The target is a DUF2383 domain-containing protein from Chthoniobacter.

Target sequence: METITDLRSLLNDLIQTCKDGQEGYLTAAENVVDEEAKEFCNQCSLQRAKFAGELQSLAHELGNSNPEYASSVAGALHRGWINLKSAIVNREAHAILRECERGEGCAAETYDKVLQHALPAPIEETVRRHATAIHVAHERARALADAAAPHWV

Starting minibinder: SRRPYESYQDMFRFFERRALRYGMTKRDIKELVRLVAKNAGSPDLLKIVEDYLRSKGFSESLVRFVLFFVEQLREDLDQFDDDFFDFLDRFFR

In silico complex, binder last:
């Protein structure tokens, strides 16, 4: 059984993951031209705002009113979304969507690592539901990035 | 008792910001909230919202985004009550 301090750290890792995803998808939505990709990015950004709120509610029930990290338990978050600015500056729609795929992959990995911990049932249920949605979005981001890739016949 | 909808305030703010950017007015958002409240128990809710949005002439992208928001709202609420819709009405002033 994880301690209250460890549970707070795990939830804060996930909150930050969702906040980074919310910002990343918002930024991508502002900079992709393809309407299907823009729609996907807007929906994911809204969903991450929802997920962050649900995690913050769980963390509040443990007495965590400040979502800042004390330490990172999962470790995967820092590798996501790093190249988004470069992709945007270069106006490369494929590169923007690849960064969405990479960021979502990092989020999925972080969630999967958190689920390896012994979590109380209400927390586990919420985290597992988020993880399922994030894995689906990861596959969709890959498909959109593949569709935007240069293609020679 | 607990009001779980308060955990979704950031989602509501995000929705408002995007909706305004894509051409909804604050009045449109309040009308949407009232339409959802009126039809919250209807199996036709999403169709009713879609018809309203198309009657206003909003883009297909905005229509699908708003429908996604309404679906997220419905999926996570066991029961829509008057206090919740009063909150949304004030939140989206």
């Amino acid at each position: 059984m994880e301690t209250i301090t460890d549970l707070r750290s795990l939830l804060n890792d996930l909150i930050q993951t969702c906040k980074d995803g919310q910002e990343g998808y918002l930024t991508a939505a502002e900079n992709v031209v393809d309407e299907e990709a823009k729609e996907f990015c807007n929906q994911c950004s809204l969903q991450r705002a929802k997920f962050a709120g649900e995690l913050q509610s769980l963390a509040h029930e443990l007495g965590n009113s400040n979502p800042e990290y004390a330490s990172s338990v999962a470790g995967a978050l820092h590798r996501g979304w790093i190249n988004l600015k470069s992709a945007i500056v270069n106006r490369e729609a494929h590169a923007i969507l690849r960064e969405c795929e990479r960021g979502e992959g990092c989020a999925a990995e972080t969630y999967d690592k958190v689920l390896q911990h012994a979590l109380p049932a209400p927390i586990e249920e919420t985290v597992r539901r988020h993880a399922t949605a994030i894995h689906v979005a990861h596959e969709r981001a890959r498909a959109l990035a593949d569709a935007a890739a240069p293609h020679w016949v | 008792s607990r009001r779980p909808y308060e955990s979704y305030q950031d989602m509501f703010r995000f929705f408002e910001r995007r909706a305004l950017r894509y051409g909804m007015t604050k009045r449109d958002i309040k009308e949407l909230v009232r339409l959802v409240a009126k039809n919250a128990g209807s199996p036709d809710l999403l169709k009713i919202v879609e018809d309203y949005l198309r009657s206003k002439g909003f883009s297909e992208s905005l229509v699908r985004f708003v429908l996604f928001f309404v679906e997220q709202l419905r999926e996570d609420l066991d029961q829509f009550d008057d206090d919740f819709f009063d909150f949304l009405d004030r939140f989206f002033r």

Every structure and binding outcome here comes from computational prediction, and none is measured.

Step 1. Scoring of F68I+F69Y against the target places its predicted binding far below the baseline, the starting design. Both phenylalanines, on the binder's helix 4, originally rest against target L46, and F68 also meets Q43. The variant cannot be placed reliably on the target. Losing one ring and adding a hydroxyl to the other may disrupt this hydrophobic patch.

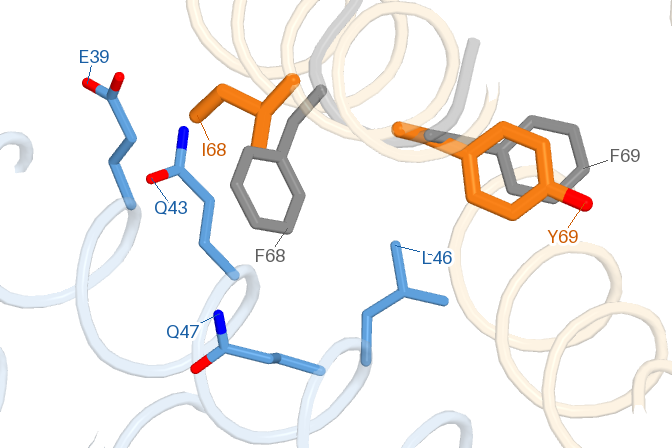
F68I+F69Y overlaid on the baseline pose near target Q43 and L46, with old side chains gray, new ones orange and target residues blue. The close-ups each come from a single predicted structure, whose polar contacts are dashed; the text follows the consensus of the predictions, so the two can differ.

Step 2. F14I+F68Q in the binder greatly weakens predicted binding. On helix 1, F14 spans target L26, S45 and L46, whereas isoleucine reaches only Q22 and L46. Binder Q68 keeps target Q43 but loses L46, as does its neighbor F69. Thinner coverage of that leucine is a plausible cause.

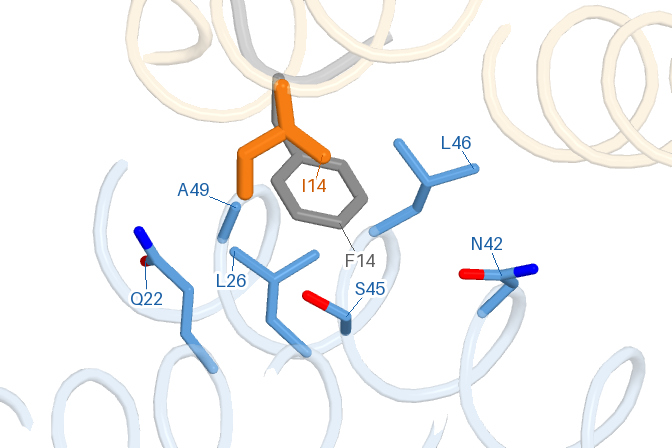
F14I beside target Q22, L26, S45 and L46.

Step 3. For the R18Y+Q72V variant, binding probably persists about unchanged, and the baseline stays. Tyrosine on helix 1 merely leans on target N42, giving up arginine's hydrogen bond there, its L26 contact and its E30 salt bridge. Valine on helix 4 still touches target K50, without glutamine's hydrogen bond. These polar links appear dispensable, unless the replacements offset each other.

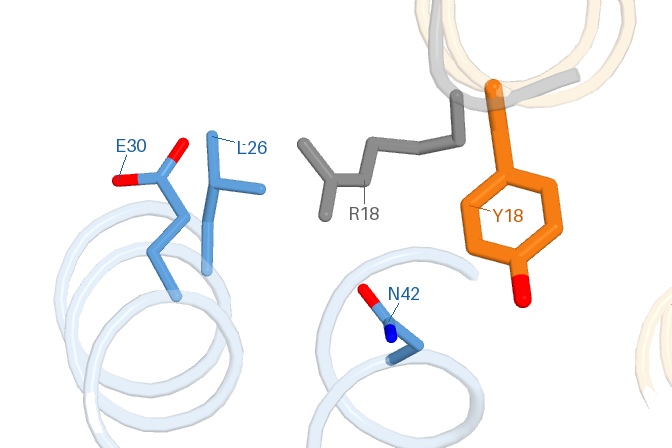
R18Y near target L26, E30 and N42.

Step 4. The M11Q+R18N variant is predicted to bind more weakly than the baseline. Methionine on helix 1 lies across target L46, A49 and K50, but the polar glutamine retains only K50. The short asparagine just grazes target N42, and binder Y8 loses its hold on K50 and E54. The lost nonpolar contact may matter most, since step 3 tolerates removing R18.

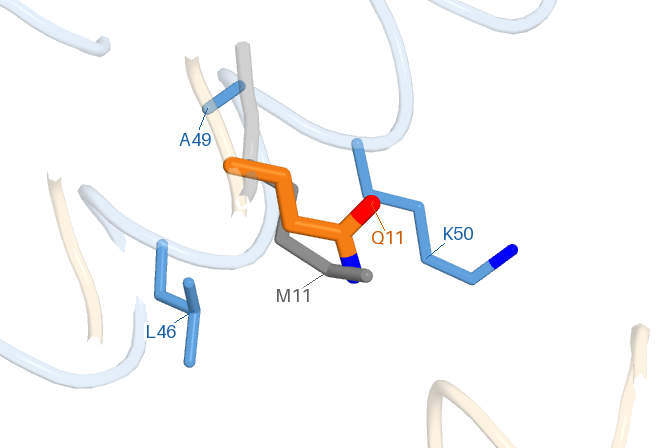
M11Q beside target L46, A49 and K50.

Step 5. Following S7P+Y8V, the binder is expected to bind far less tightly. Proline gains a contact with target S57, which serine only brushes. Valine, however, loses the tyrosine's contacts with target K50 and E54, including a hydrogen bond to the latter. It is probably too short to anchor this end of helix 1, and proline may also distort the backbone.

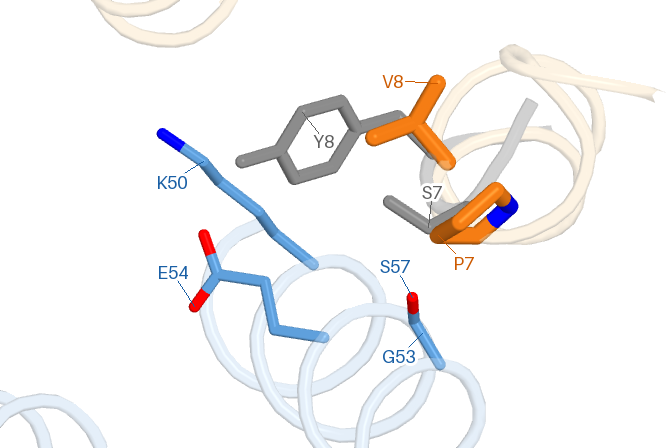
S7P+Y8V opposite target K50, G53, E54 and S57.

Step 6. Scoring puts the predicted binding of F14W+Y22W below the baseline. Binder W14 keeps the phenylalanine's partners, adds target Q22 and E23, and hydrogen-bonds to S45. Binder W22, also on helix 1, trades tyrosine's hydrogen bond to target N42 for simple contact. The wider footprint does not explain the decline; the two bulky rings may fit awkwardly.

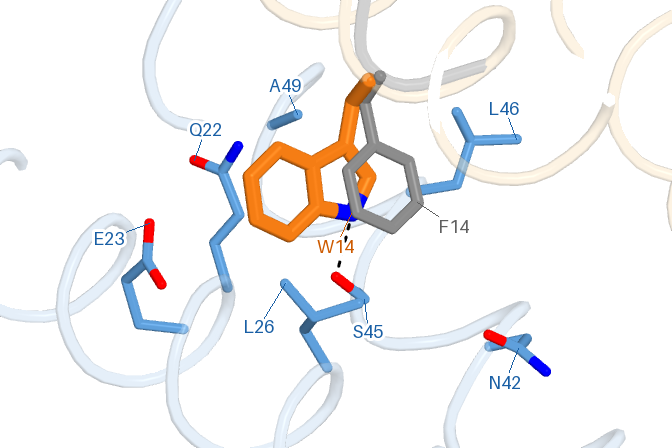
F14W among target Q22, E23, L26, S45 and L46.

Step 7. F14H+Q79K strengthens predicted binding and becomes the baseline. Histidine preserves the ring's contacts with target L26, S45 and L46 while adding hydrogen bonds to Q22 and S45. A compact polar ring seems well suited to this mix of leucines and polar side chains. Position 79, on helix 4, has no lasting target contact before or after, so H14 is the likelier contributor, though it is not tested alone.

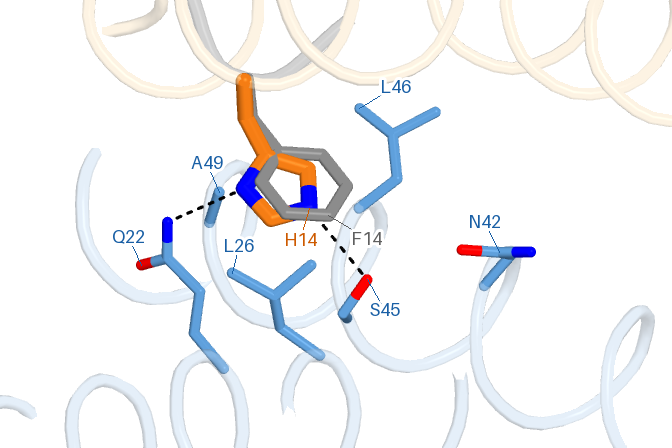
F14H among target Q22, L26, S45 and L46.

Step 8. For Y22I+F69R, binding probably deteriorates sharply. No dependable complex emerges, so the new contacts are unknown. Isoleucine cannot reproduce tyrosine's hydrogen bond to target N42, and arginine puts a charge where phenylalanine meets target L46, an unfavorable swap if the position is buried.

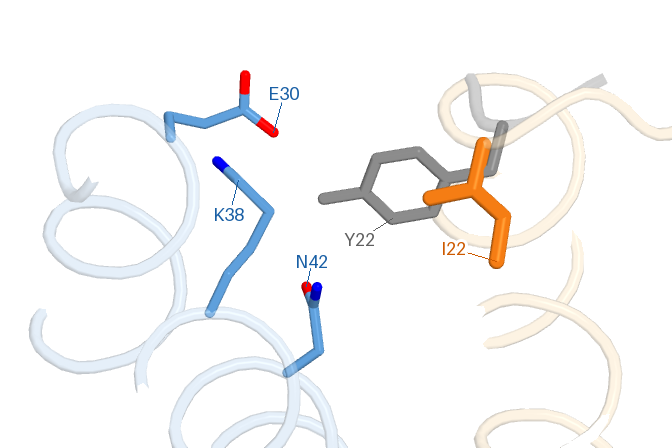
Y22I overlaid on the baseline pose near target E30, K38 and N42.

Step 9. Modelled binding of S7A+Y22L is on par with the baseline, which is retained. Alanine, like serine, only skims target G53 and S57. Leucine loses the hydrogen bond to target N42, and binder R18 loses its salt bridge to E30. The Y22 bond thus looks optional, which shifts suspicion in step 8 toward F69R.

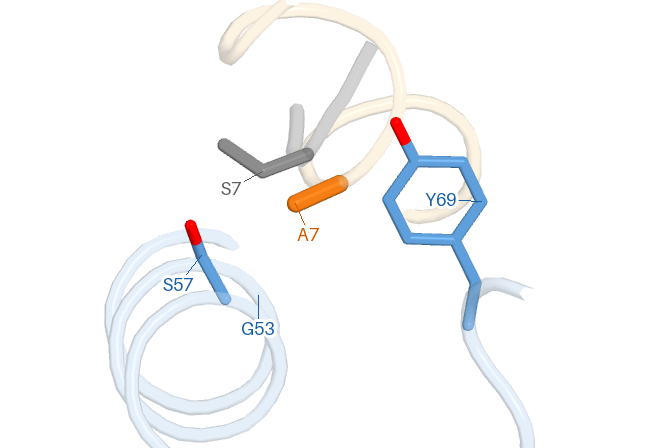
S7A near target G53, S57 and Y69.

Step 10. Following R18Q+Q72L, the binder is predicted to bind more tightly, and both replacements are carried forward. Glutamine gives up the salt bridge to target E30 but keeps the L26 contact and N42 hydrogen bond. Leucine loses a side-chain hydrogen bond to target K50, keeps the backbone one, and now reaches L46 as binder F68 leaves it. Leucine plausibly suits L46 and the aliphatic stem of K50, although the pair shares the credit.

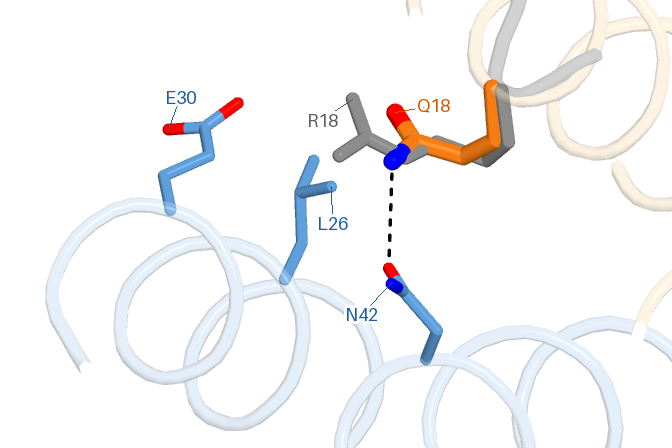
R18Q beside target L26, E30 and N42.

Step 11. Scoring of S7P+F87W places its predicted binding below the baseline. Proline touches target G53 and S57 just as serine now does, and position 87, on helix 5, stays off the interface. Binder H14 loses some contact with target Q22. The contacts explain little, but proline's missing backbone NH and rigid geometry could unsettle helix 1.

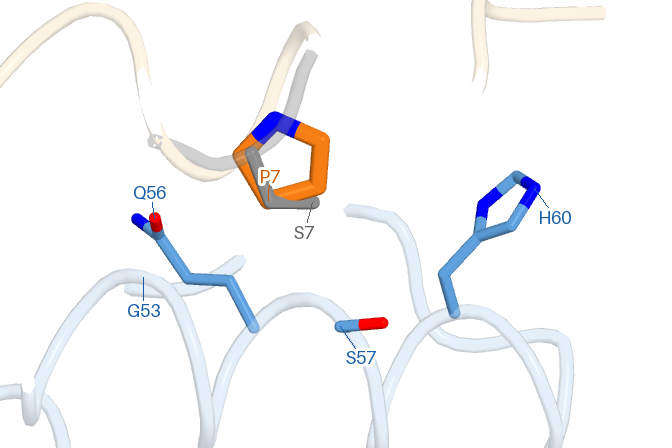
S7P near target G53, Q56, S57 and H60.

Step 12. F69I+E75S greatly weakens predicted binding. Isoleucine still touches target L46, while serine, on helix 4, forfeits glutamate's salt bridge to K50. Along helix 1, binder Y8 loses contact with target E54 and D10 loses its salt bridge to K19. Either the missing charge at 75 or a poorer fit of the branched side chain at 69 could be shifting the interface.

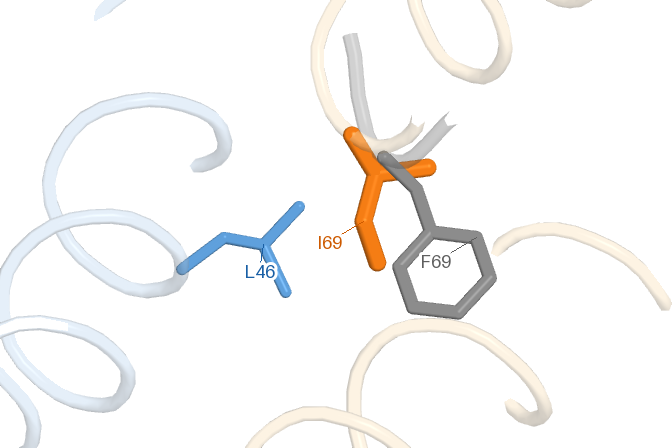
F69I against target L46.

Step 13. For H14Y+F68W, binding probably deteriorates. Tyrosine keeps the contacts with target L26, S45 and L46, but exchanges histidine's hydrogen bonds to Q22 and S45 for one to N42. Tryptophan retains target Q43 and Q47 and adds a hydrogen bond to the Q43 backbone. As in step 6, a larger ring at 14 accompanies a decline, though again alongside another bulky replacement.

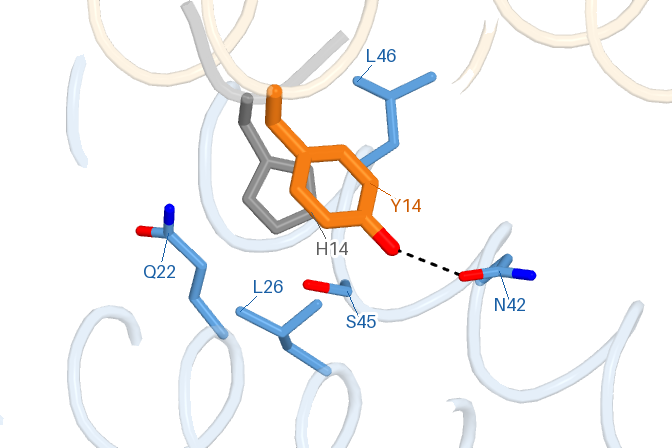
H14Y among target Q22, L26, N42, S45 and L46.

Step 14. Predicted binding of F65Y+F87W is stronger than that of the baseline, and the variant takes its place. Tyrosine on helix 4 meets target N42 and L46 as phenylalanine does, with no new hydrogen bond, and W87 remains away from the target. The contacts leave the gain unexplained. F87W appearing in an improved design does make S7P the likelier liability in step 11.

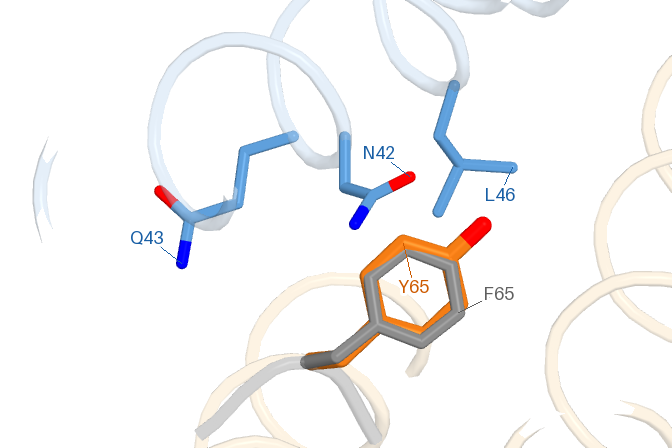
F65Y beside target N42, Q43 and L46.

Step 15. Following F15V+Y65V, the binder is expected to bind less tightly. Binder V15, on helix 1, makes fuller contact with target L46 than phenylalanine does, but V65 leaves L46 and touches E39 and N42. Binder M11 also loses target L46, and Y8 loses K50. Removing two rings probably rearranges how the helices sit around the leucine, and a new salt bridge from binder R17 to target E23 does not make up the difference.

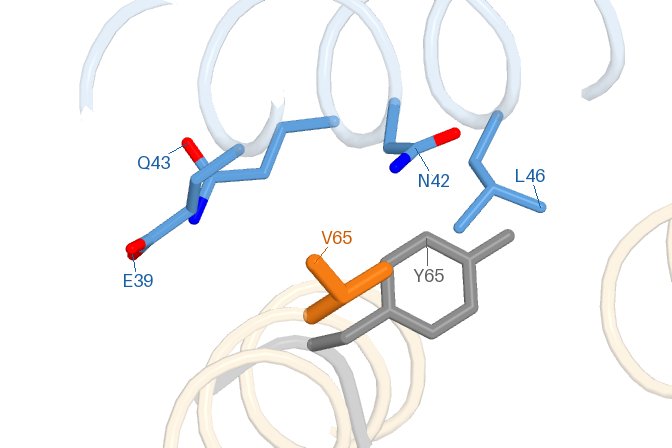
Y65V near target E39, N42, Q43 and L46.

Step 16. Scoring puts the predicted binding of Y65F+F69K far below the baseline, and the model finds no trustworthy docking arrangement. Both original rings touch target L46. Phenylalanine at 65 is accommodated in every earlier baseline, so the likelier cause is lysine at 69, which, like arginine, brings charge to a hydrophobic contact.

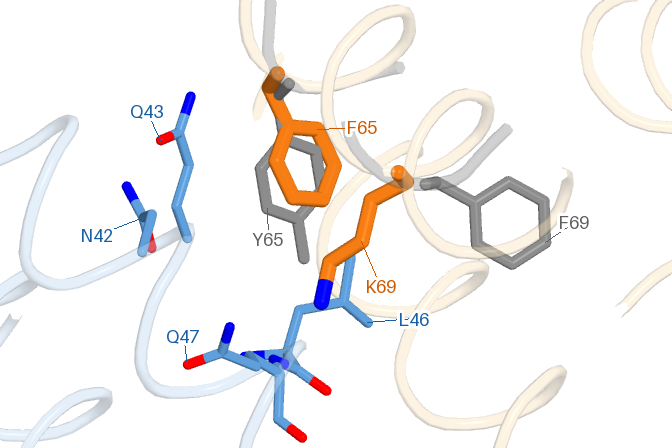
Y65F+F69K overlaid on the baseline pose near target N42, Q43, L46 and Q47.

Step 17. R21K+F68L leaves predicted binding about as it is, and the baseline stands. Lysine on helix 1 preserves arginine's salt bridge to target E30. Leucine keeps target Q43 and exchanges Q47 for L46. Position 68 evidently does not need a ring, which points toward F69Y in step 1, although isoleucine may fit differently from leucine.

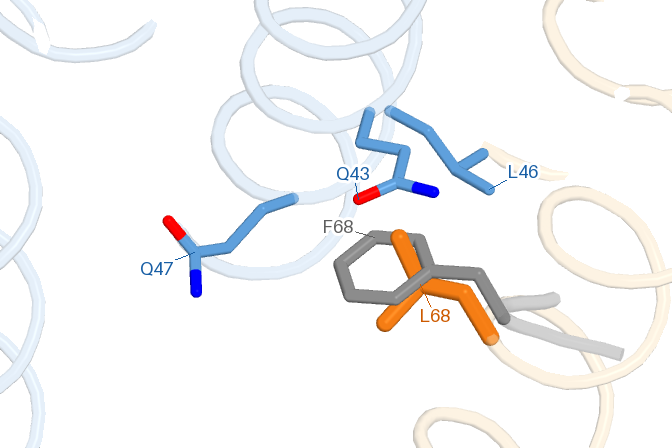
F68L beside target Q43, L46 and Q47.

The best design is the step 14 variant, which carries F14H+R18Q+F65Y+Q72L+Q79K+F87W. It has a confidently modelled interface and is predicted to bind far better than the start.

Final minibinder: SRRPYESYQDMFRHFERQALRYGMTKRDIKELVRLVAKNAGSPDLLKIVEDYLRSKGFSESLVRYVLFFVELLREDLDKFDDDFFDWLDRFFR

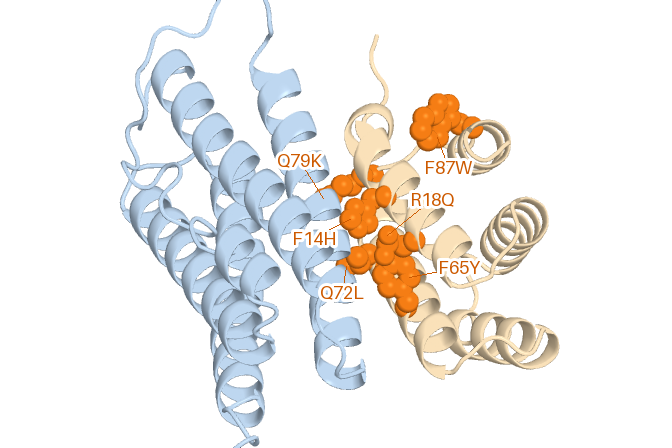
The final complex, with the target pale blue, the binder pale orange and side chains that differ from the start as orange spheres.

The predictions favor a binder whose helices 1 and 4 surround target L46 with nonpolar surface, supplied here by M11, Y65, F69, L72 and the ring of H14. Phenylalanine at 69 looks least negotiable: every variant replacing it, whether with tyrosine, isoleucine, arginine or lysine, falls far behind. Position 65 appears to want a ring, and 68 accepts phenylalanine or leucine. At 14, the predictions favor histidine, which covers target L26 and L46 while hydrogen-bonding to Q22 and S45.

Around this center, the favored design sets Y8 against target K50 and E54, hydrogen-bonds Q18 to N42, and pairs E75 and D76 with K50. Binder R21 and R64 form salt bridges with target E30 and E39, and lysine also serves at 21. The R18 salt bridge and Y22 hydrogen bond seem expendable.

The predictions argue against proline at 7, valine at 8 or 65, glutamine at 11 or 68, isoleucine or larger rings at 14, and above all positive charge at 69. Because every step pairs two replacements, each single-position preference remains an inference.